# Mutating an antibody Fv against ribosomal protein bS18

The target is bS18, a protein of the small ribosomal subunit of *Petrotoga mobilis*.

Target sequence: MAYVKKERKRIKKCKLCRDNVEYIDYKDVRKLKEFMNDKGKILPKRINGNCAKHQRMVRTAIQRARKMMLVPYVNE

Starting Fv: VH: QVQLVQSGAEVKKPGASVKVSCKAFGYTFTDDPIHWVRQAPGQGLEWVGWINPDLGYTRYAQKFQGRVTMTRDTSISTAYMELSRLRSDDTAVYYCARLNVSLVSGLDSWGQGTMVTVSS VL: DIQMTQSPSSVSASVGDRVTIACQASQYVEDELNWYQQRPGKAPQLLIYAADNLESGVPSRFSGSGSGTDFTLTINSLQPEDFATYYCQQHYKSPGTFGGGTKLEIK

The site combines a largely basic helical surface (R59, T60, Q63, R64, R66, K67, M68) with loop residues Y26, M69, L70, Y73, V74 and E76. Target residues have no prefix, while H: and L: mark the antibody's heavy and light chains, each numbered sequentially.

At the start, the heavy chain meets Y26, R64, K67, M68, M69 and E76, and the light chain meets R59, Q63, K67 and Y73. Every structure and effect described here comes from computational prediction, not measurement.

## Round 1: N to I at position H:52

Isoleucine at this CDR-H2 position is predicted to be deleterious. H:N52 hydrogen-bonds to the backbone of M68, which a hydrocarbon side chain cannot do. The variant cannot be placed reliably, so that explanation is an inference. Asparagine stays.

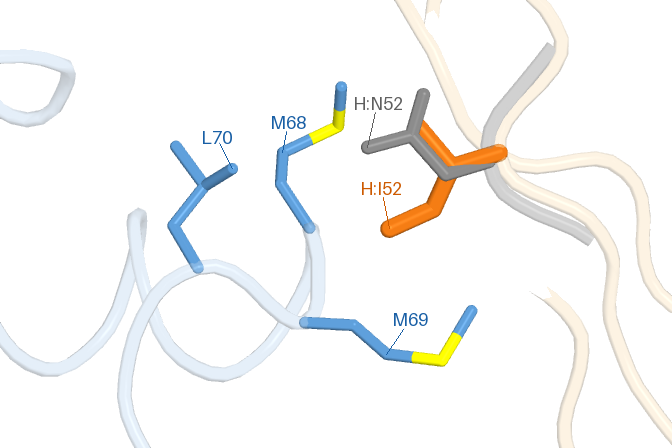
N (gray) to I (orange) at H:52, overlaid on the earlier pose, with target M68, M69 and L70 in blue. Each close-up shows one of several predicted models, with close polar atoms joined by dashes; the discussion ignores those that don't recur across predictions.

## Round 2: S to L at position H:102

With leucine here in CDR-H3, the modelled interface improves. The backbone hydrogen bond to R64 persists, and the side chain now rests against that arginine, probably exploiting its nonpolar stem. This becomes the best design so far.

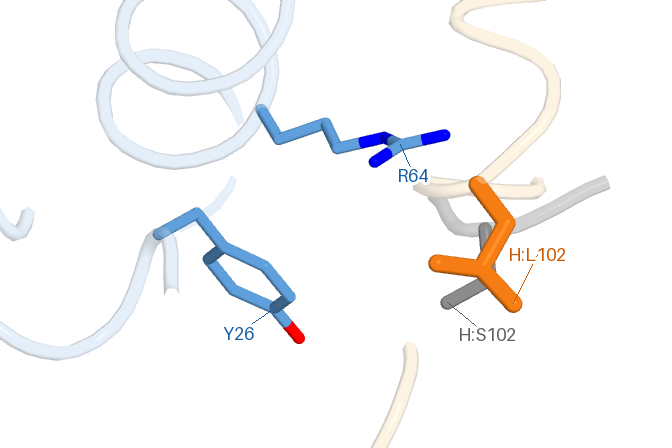
S to L at H:102, with target Y26 and R64.

## Round 3: L to G at position H:102

Predicted binding is weaker with glycine. The backbone bond survives, but the side-chain packing on R64 disappears, and neighbouring H:V101 loses Y26 and R64. Leucine, which may also steady the loop, is retained.

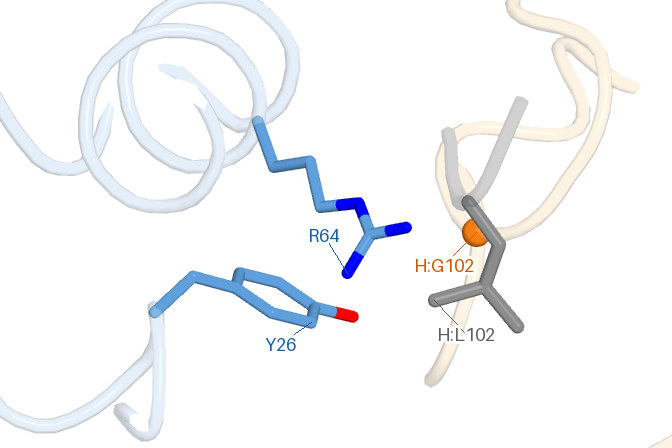
L to G at H:102, with target Y26 and R64.

## Round 4: P to Q at position H:33

The glutamine variant is predicted to bind far worse. H:P33 in CDR-H1 sits against M68, whereas the variant has no dependable pose. A compact, nonpolar ring plausibly suits methionine better than a flexible, polar side chain, and proline stays.

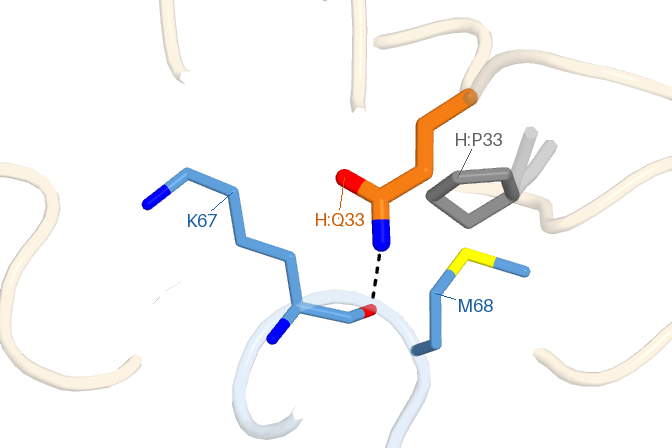
P to Q at H:33, with target K67 and M68.

## Round 5: D to E at position L:31

Lengthening this CDR-L1 acid is predicted to be neutral. Both side chains only graze R59, so the extra reach appears to add nothing. Aspartate is kept.

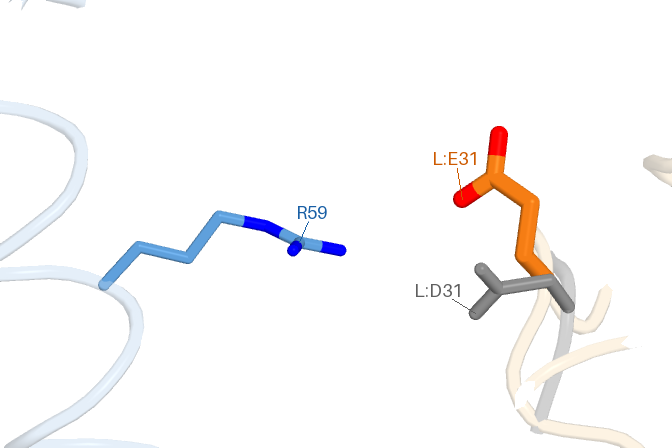
D to E at L:31, with target R59.

## Round 6: P to D at position H:33

With aspartate, the modelled interaction gets much weaker. Again, no trustworthy pose emerges. Since a short polar residue fares badly too, the likely problem is losing proline's nonpolar contact with M68, or its rigidity. The mutation is dropped.

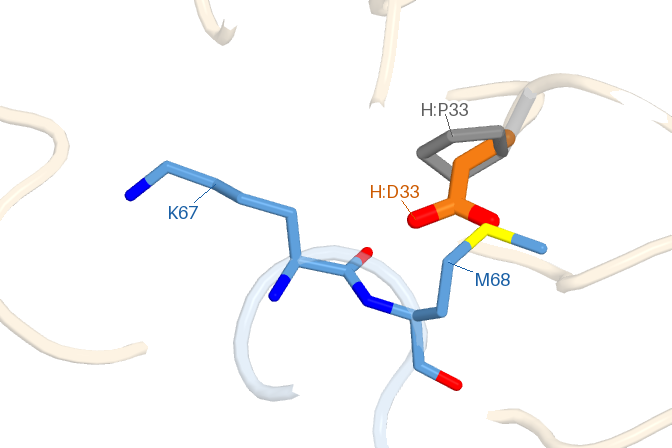
P to D at H:33, overlaid on the earlier pose, with target K67 and M68.

## Round 7: K to S at position L:93

Serine in this part of CDR-L3 is predicted to be beneficial. Lysine brushes Y73 and V74, and serine brushes only Y73, so the contacts do not explain the gain. Removing a positive charge near a basic target may help. The mutation is carried forward.

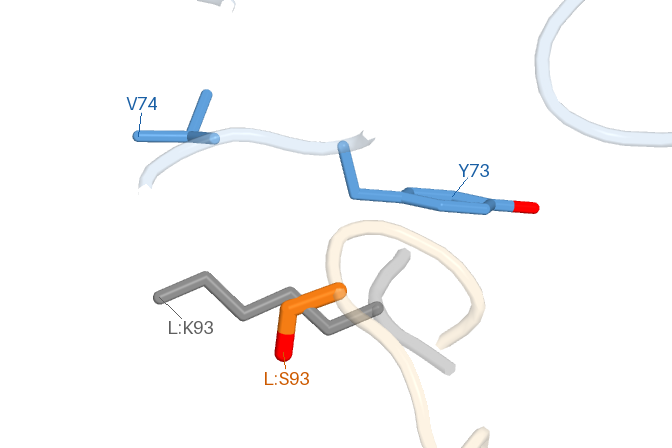
K to S at L:93, with target Y73 and V74.

## Round 8: N to L at position H:52

The modelled interface deteriorates sharply with leucine. In the best design so far, H:N52 both lies against M68 and bonds to its backbone. Leucine is similar in size but leaves the pose uncertain, suggesting that the amide matters. Asparagine remains.

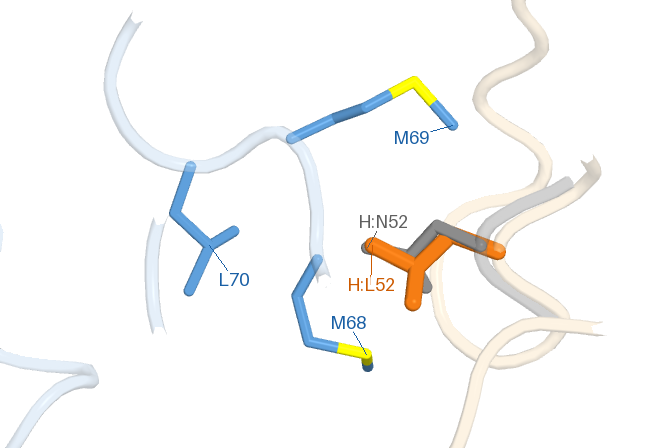
N to L at H:52, overlaid on the earlier pose, with target M68, M69 and L70.

## Round 9: H to D at position L:91

Predicted binding is stronger with aspartate at this CDR-L3 position. The backbone hydrogen bond to K67 holds, and a salt bridge replaces histidine's packing against that lysine, although H:V101 loses M68. Either the new charge or the smaller size could be responsible. L:D91 joins the best design so far.

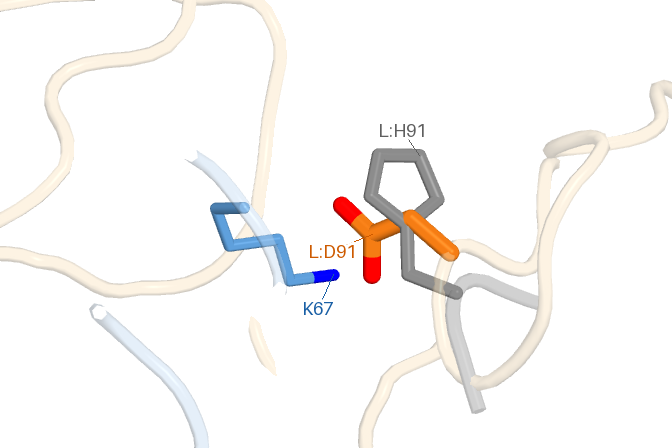
H to D at L:91, with target K67.

## Round 10: R to K at position H:59

Lysine here in CDR-H2 leaves the modelled interaction about the same. Arginine's salt bridge with E76 gives way to a glancing contact with M69, which suggests that the bridge contributes little. Arginine is kept.

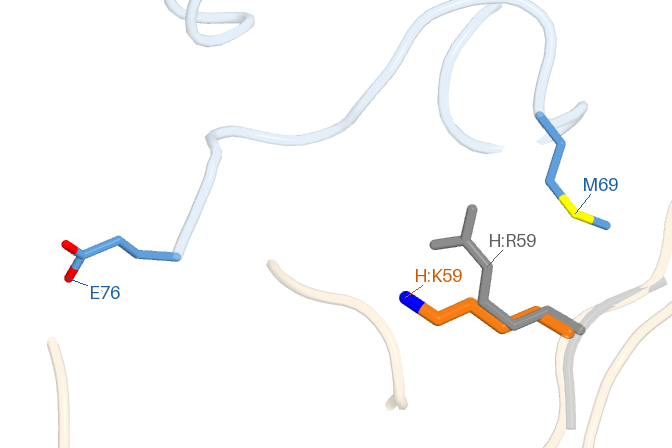
R to K at H:59, with target M69 and E76.

## Round 11: D to G at position L:91

The glycine variant is predicted to bind better. It gives up the salt bridge with K67 but keeps the backbone bond, while H:V104 gains packing against K67 and H:V101 regains M68. The trend from histidine to aspartate to glycine suggests that less bulk lets CDR-H3 settle against the helix. Glycine is carried forward.

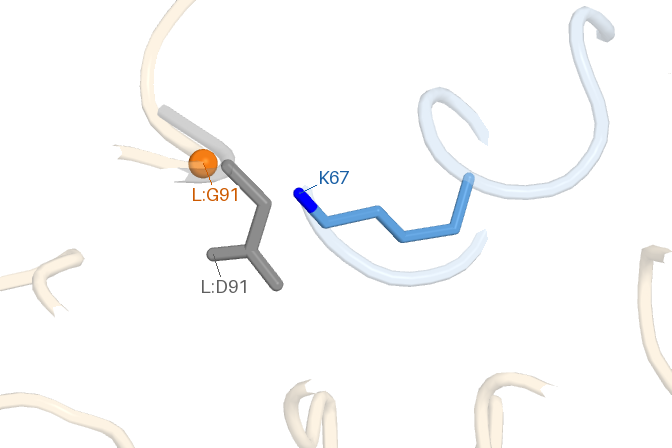
D to G at L:91, with target K67.

## Round 12: L to E at position H:99

Glutamate at this CDR-H3 position is predicted to be strongly deleterious. It lies against K67 as leucine does and even adds a salt bridge, but H:L102 loses its packing against R64. Burying a charge may cost more than the bridge returns. Leucine stays.

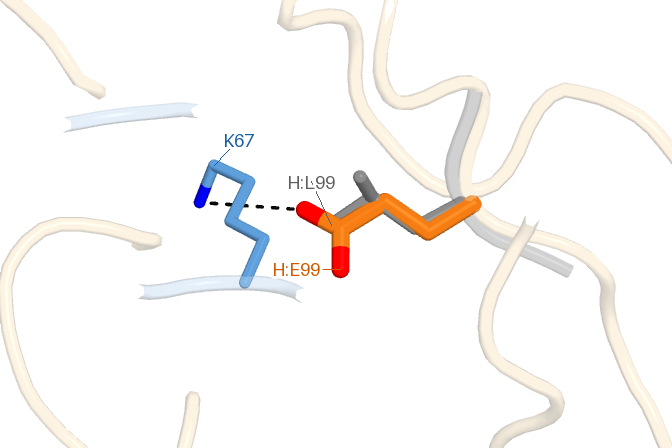
L to E at H:99, with target K67.

## Round 13: V to G at position H:104

The modelled interaction gets far weaker with glycine. Valine presses against Q63 and K67, while glycine scarcely reaches K67. H:V101 loses Y26 and M68, and H:W50 loses Y73. A new salt bridge from H:D31 to K27 and contact between H:V101 and K67 do not compensate. Valine seems to brace the wider interface and is retained.

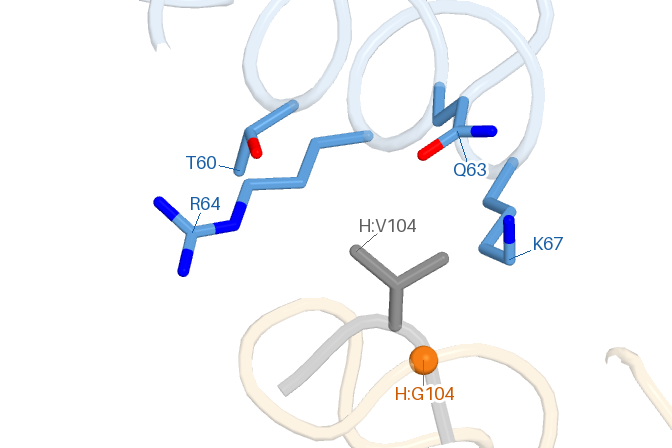
V to G at H:104, with target T60, Q63, R64 and K67.

## Round 14: N to W at position H:52

With tryptophan, the design is predicted to bind much worse. Its placement is unreliable, but the large ring probably cannot reproduce asparagine's close fit and hydrogen bond to the M68 backbone. The mutation is discarded.

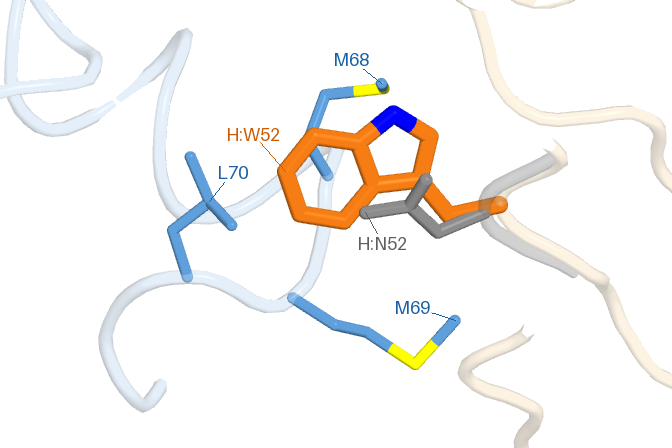
N to W at H:52, overlaid on the earlier pose, with target M68, M69 and L70.

## Round 15: E to D at position L:30

Shortening this CDR-L1 side chain leaves predicted binding essentially unchanged. Both acids form a salt bridge with target R59, so either length appears adequate. Glutamate stays.

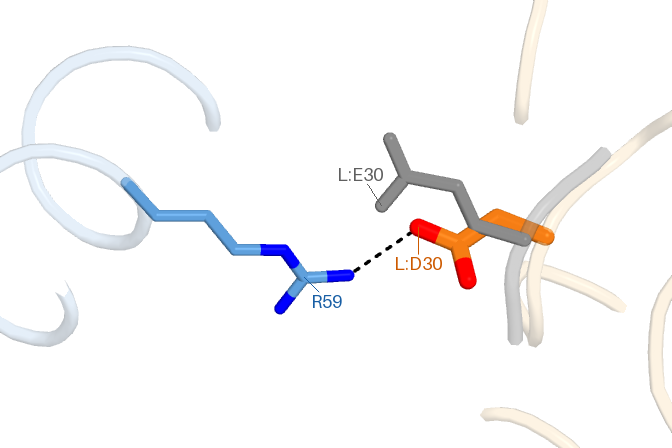
E to D at L:30, with target R59.

## Round 16: S to G at position L:94

Glycine here is predicted to be neutral. Serine rests against Y73, while glycine only skims Y73 and E76, implying that this small CDR-L3 contact carries little weight. Serine is kept.

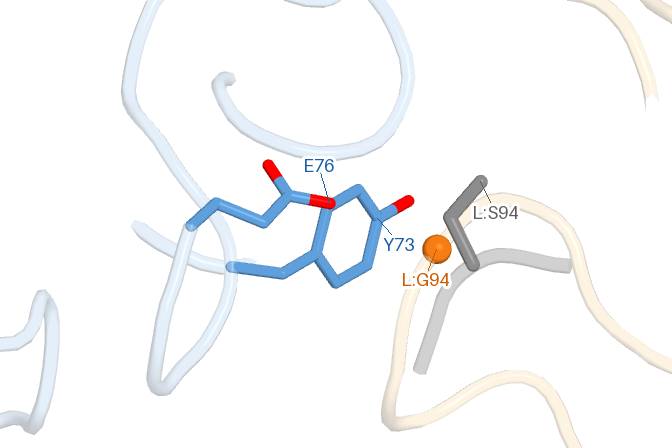
S to G at L:94, with target Y73 and E76.

## Round 17: R to K at position H:59

Lysine, now alongside L:G91, again makes no appreciable difference to the modelled interface. This time it preserves the salt bridge with E76. Similar outcomes with and without that bridge support a minor role for it. Arginine remains.

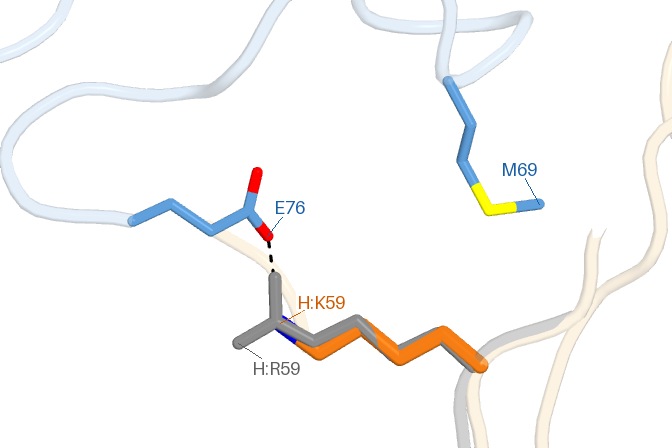
R to K at H:59, with target M69 and E76.

## Round 18: L to I at position H:102

The isoleucine variant is predicted to bind about equally well. Both isomers lie against R64 and keep the backbone bond to it, so nonpolar bulk seems to matter more than branching. Leucine stays.

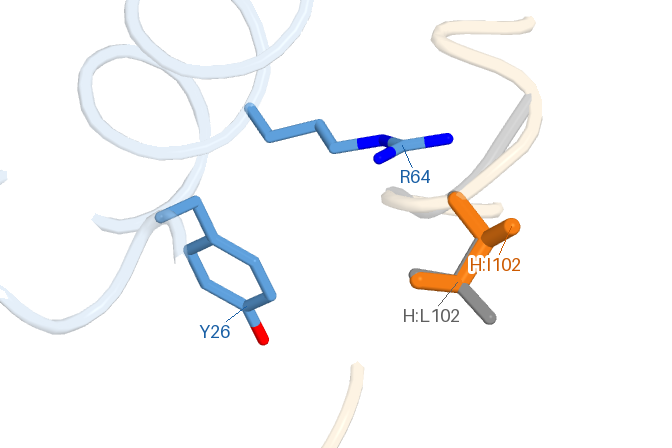
L to I at H:102, with target Y26 and R64.

## The best design overall

Final sequence: VH: QVQLVQSGAEVKKPGASVKVSCKAFGYTFTDDPIHWVRQAPGQGLEWVGWINPDLGYTRYAQKFQGRVTMTRDTSISTAYMELSRLRSDDTAVYYCARLNVLLVSGLDSWGQGTMVTVSS VL: DIQMTQSPSSVSASVGDRVTIACQASQYVEDELNWYQQRPGKAPQLLIYAADNLESGVPSRFSGSGSGTDFTLTINSLQPEDFATYYCQQGYSSPGTFGGGTKLEIK

This design carries S to L at position H:102, K to S at position L:93 and H to G at position L:91. It is predicted to bind far better than the start, and its interface is modelled with confidence.

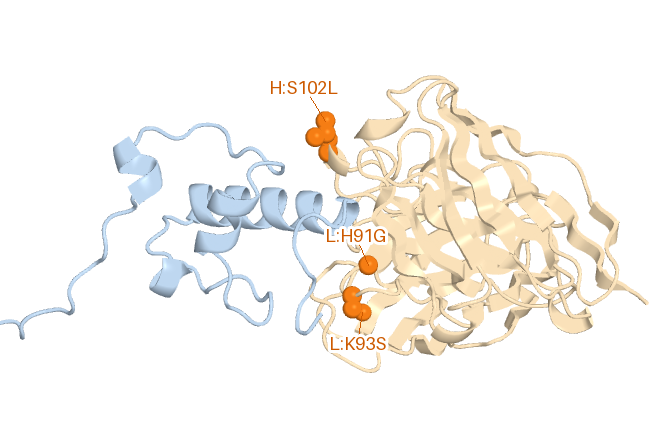
The whole final complex, with the target pale blue, the binder pale orange and side chains that differ from the start as orange spheres.

## What this target wants from a binder

The predictions favor nonpolar packing around R64, K67 and M68, despite the helix's positive charge. CDR-H3 supplies it through H:L99, H:V101, H:V104 and leucine or isoleucine at H:102. At M68, they favor the compact ring of H:P33 and the hydrogen-bonding amide of H:N52. The aromatic H:W50 and H:Y57 cover M69, though neither is varied here.

In the light chain, the predictions favor glycine at L:91, which bonds to K67 through its backbone, and serine over lysine at L:93. Acids at L:30 and L:31 pair with target R59 in the final model, and the untested L:E32 engages Q63 and K67. Acid length at L:30 and L:31 matters little, as does lysine at H:59 or glycine at L:94.

The changes to avoid, according to the predictions, are hydrophobic replacements at H:52, polar residues at H:33, glycine at H:102 or H:104, and glutamate at H:99, even though it forms a salt bridge.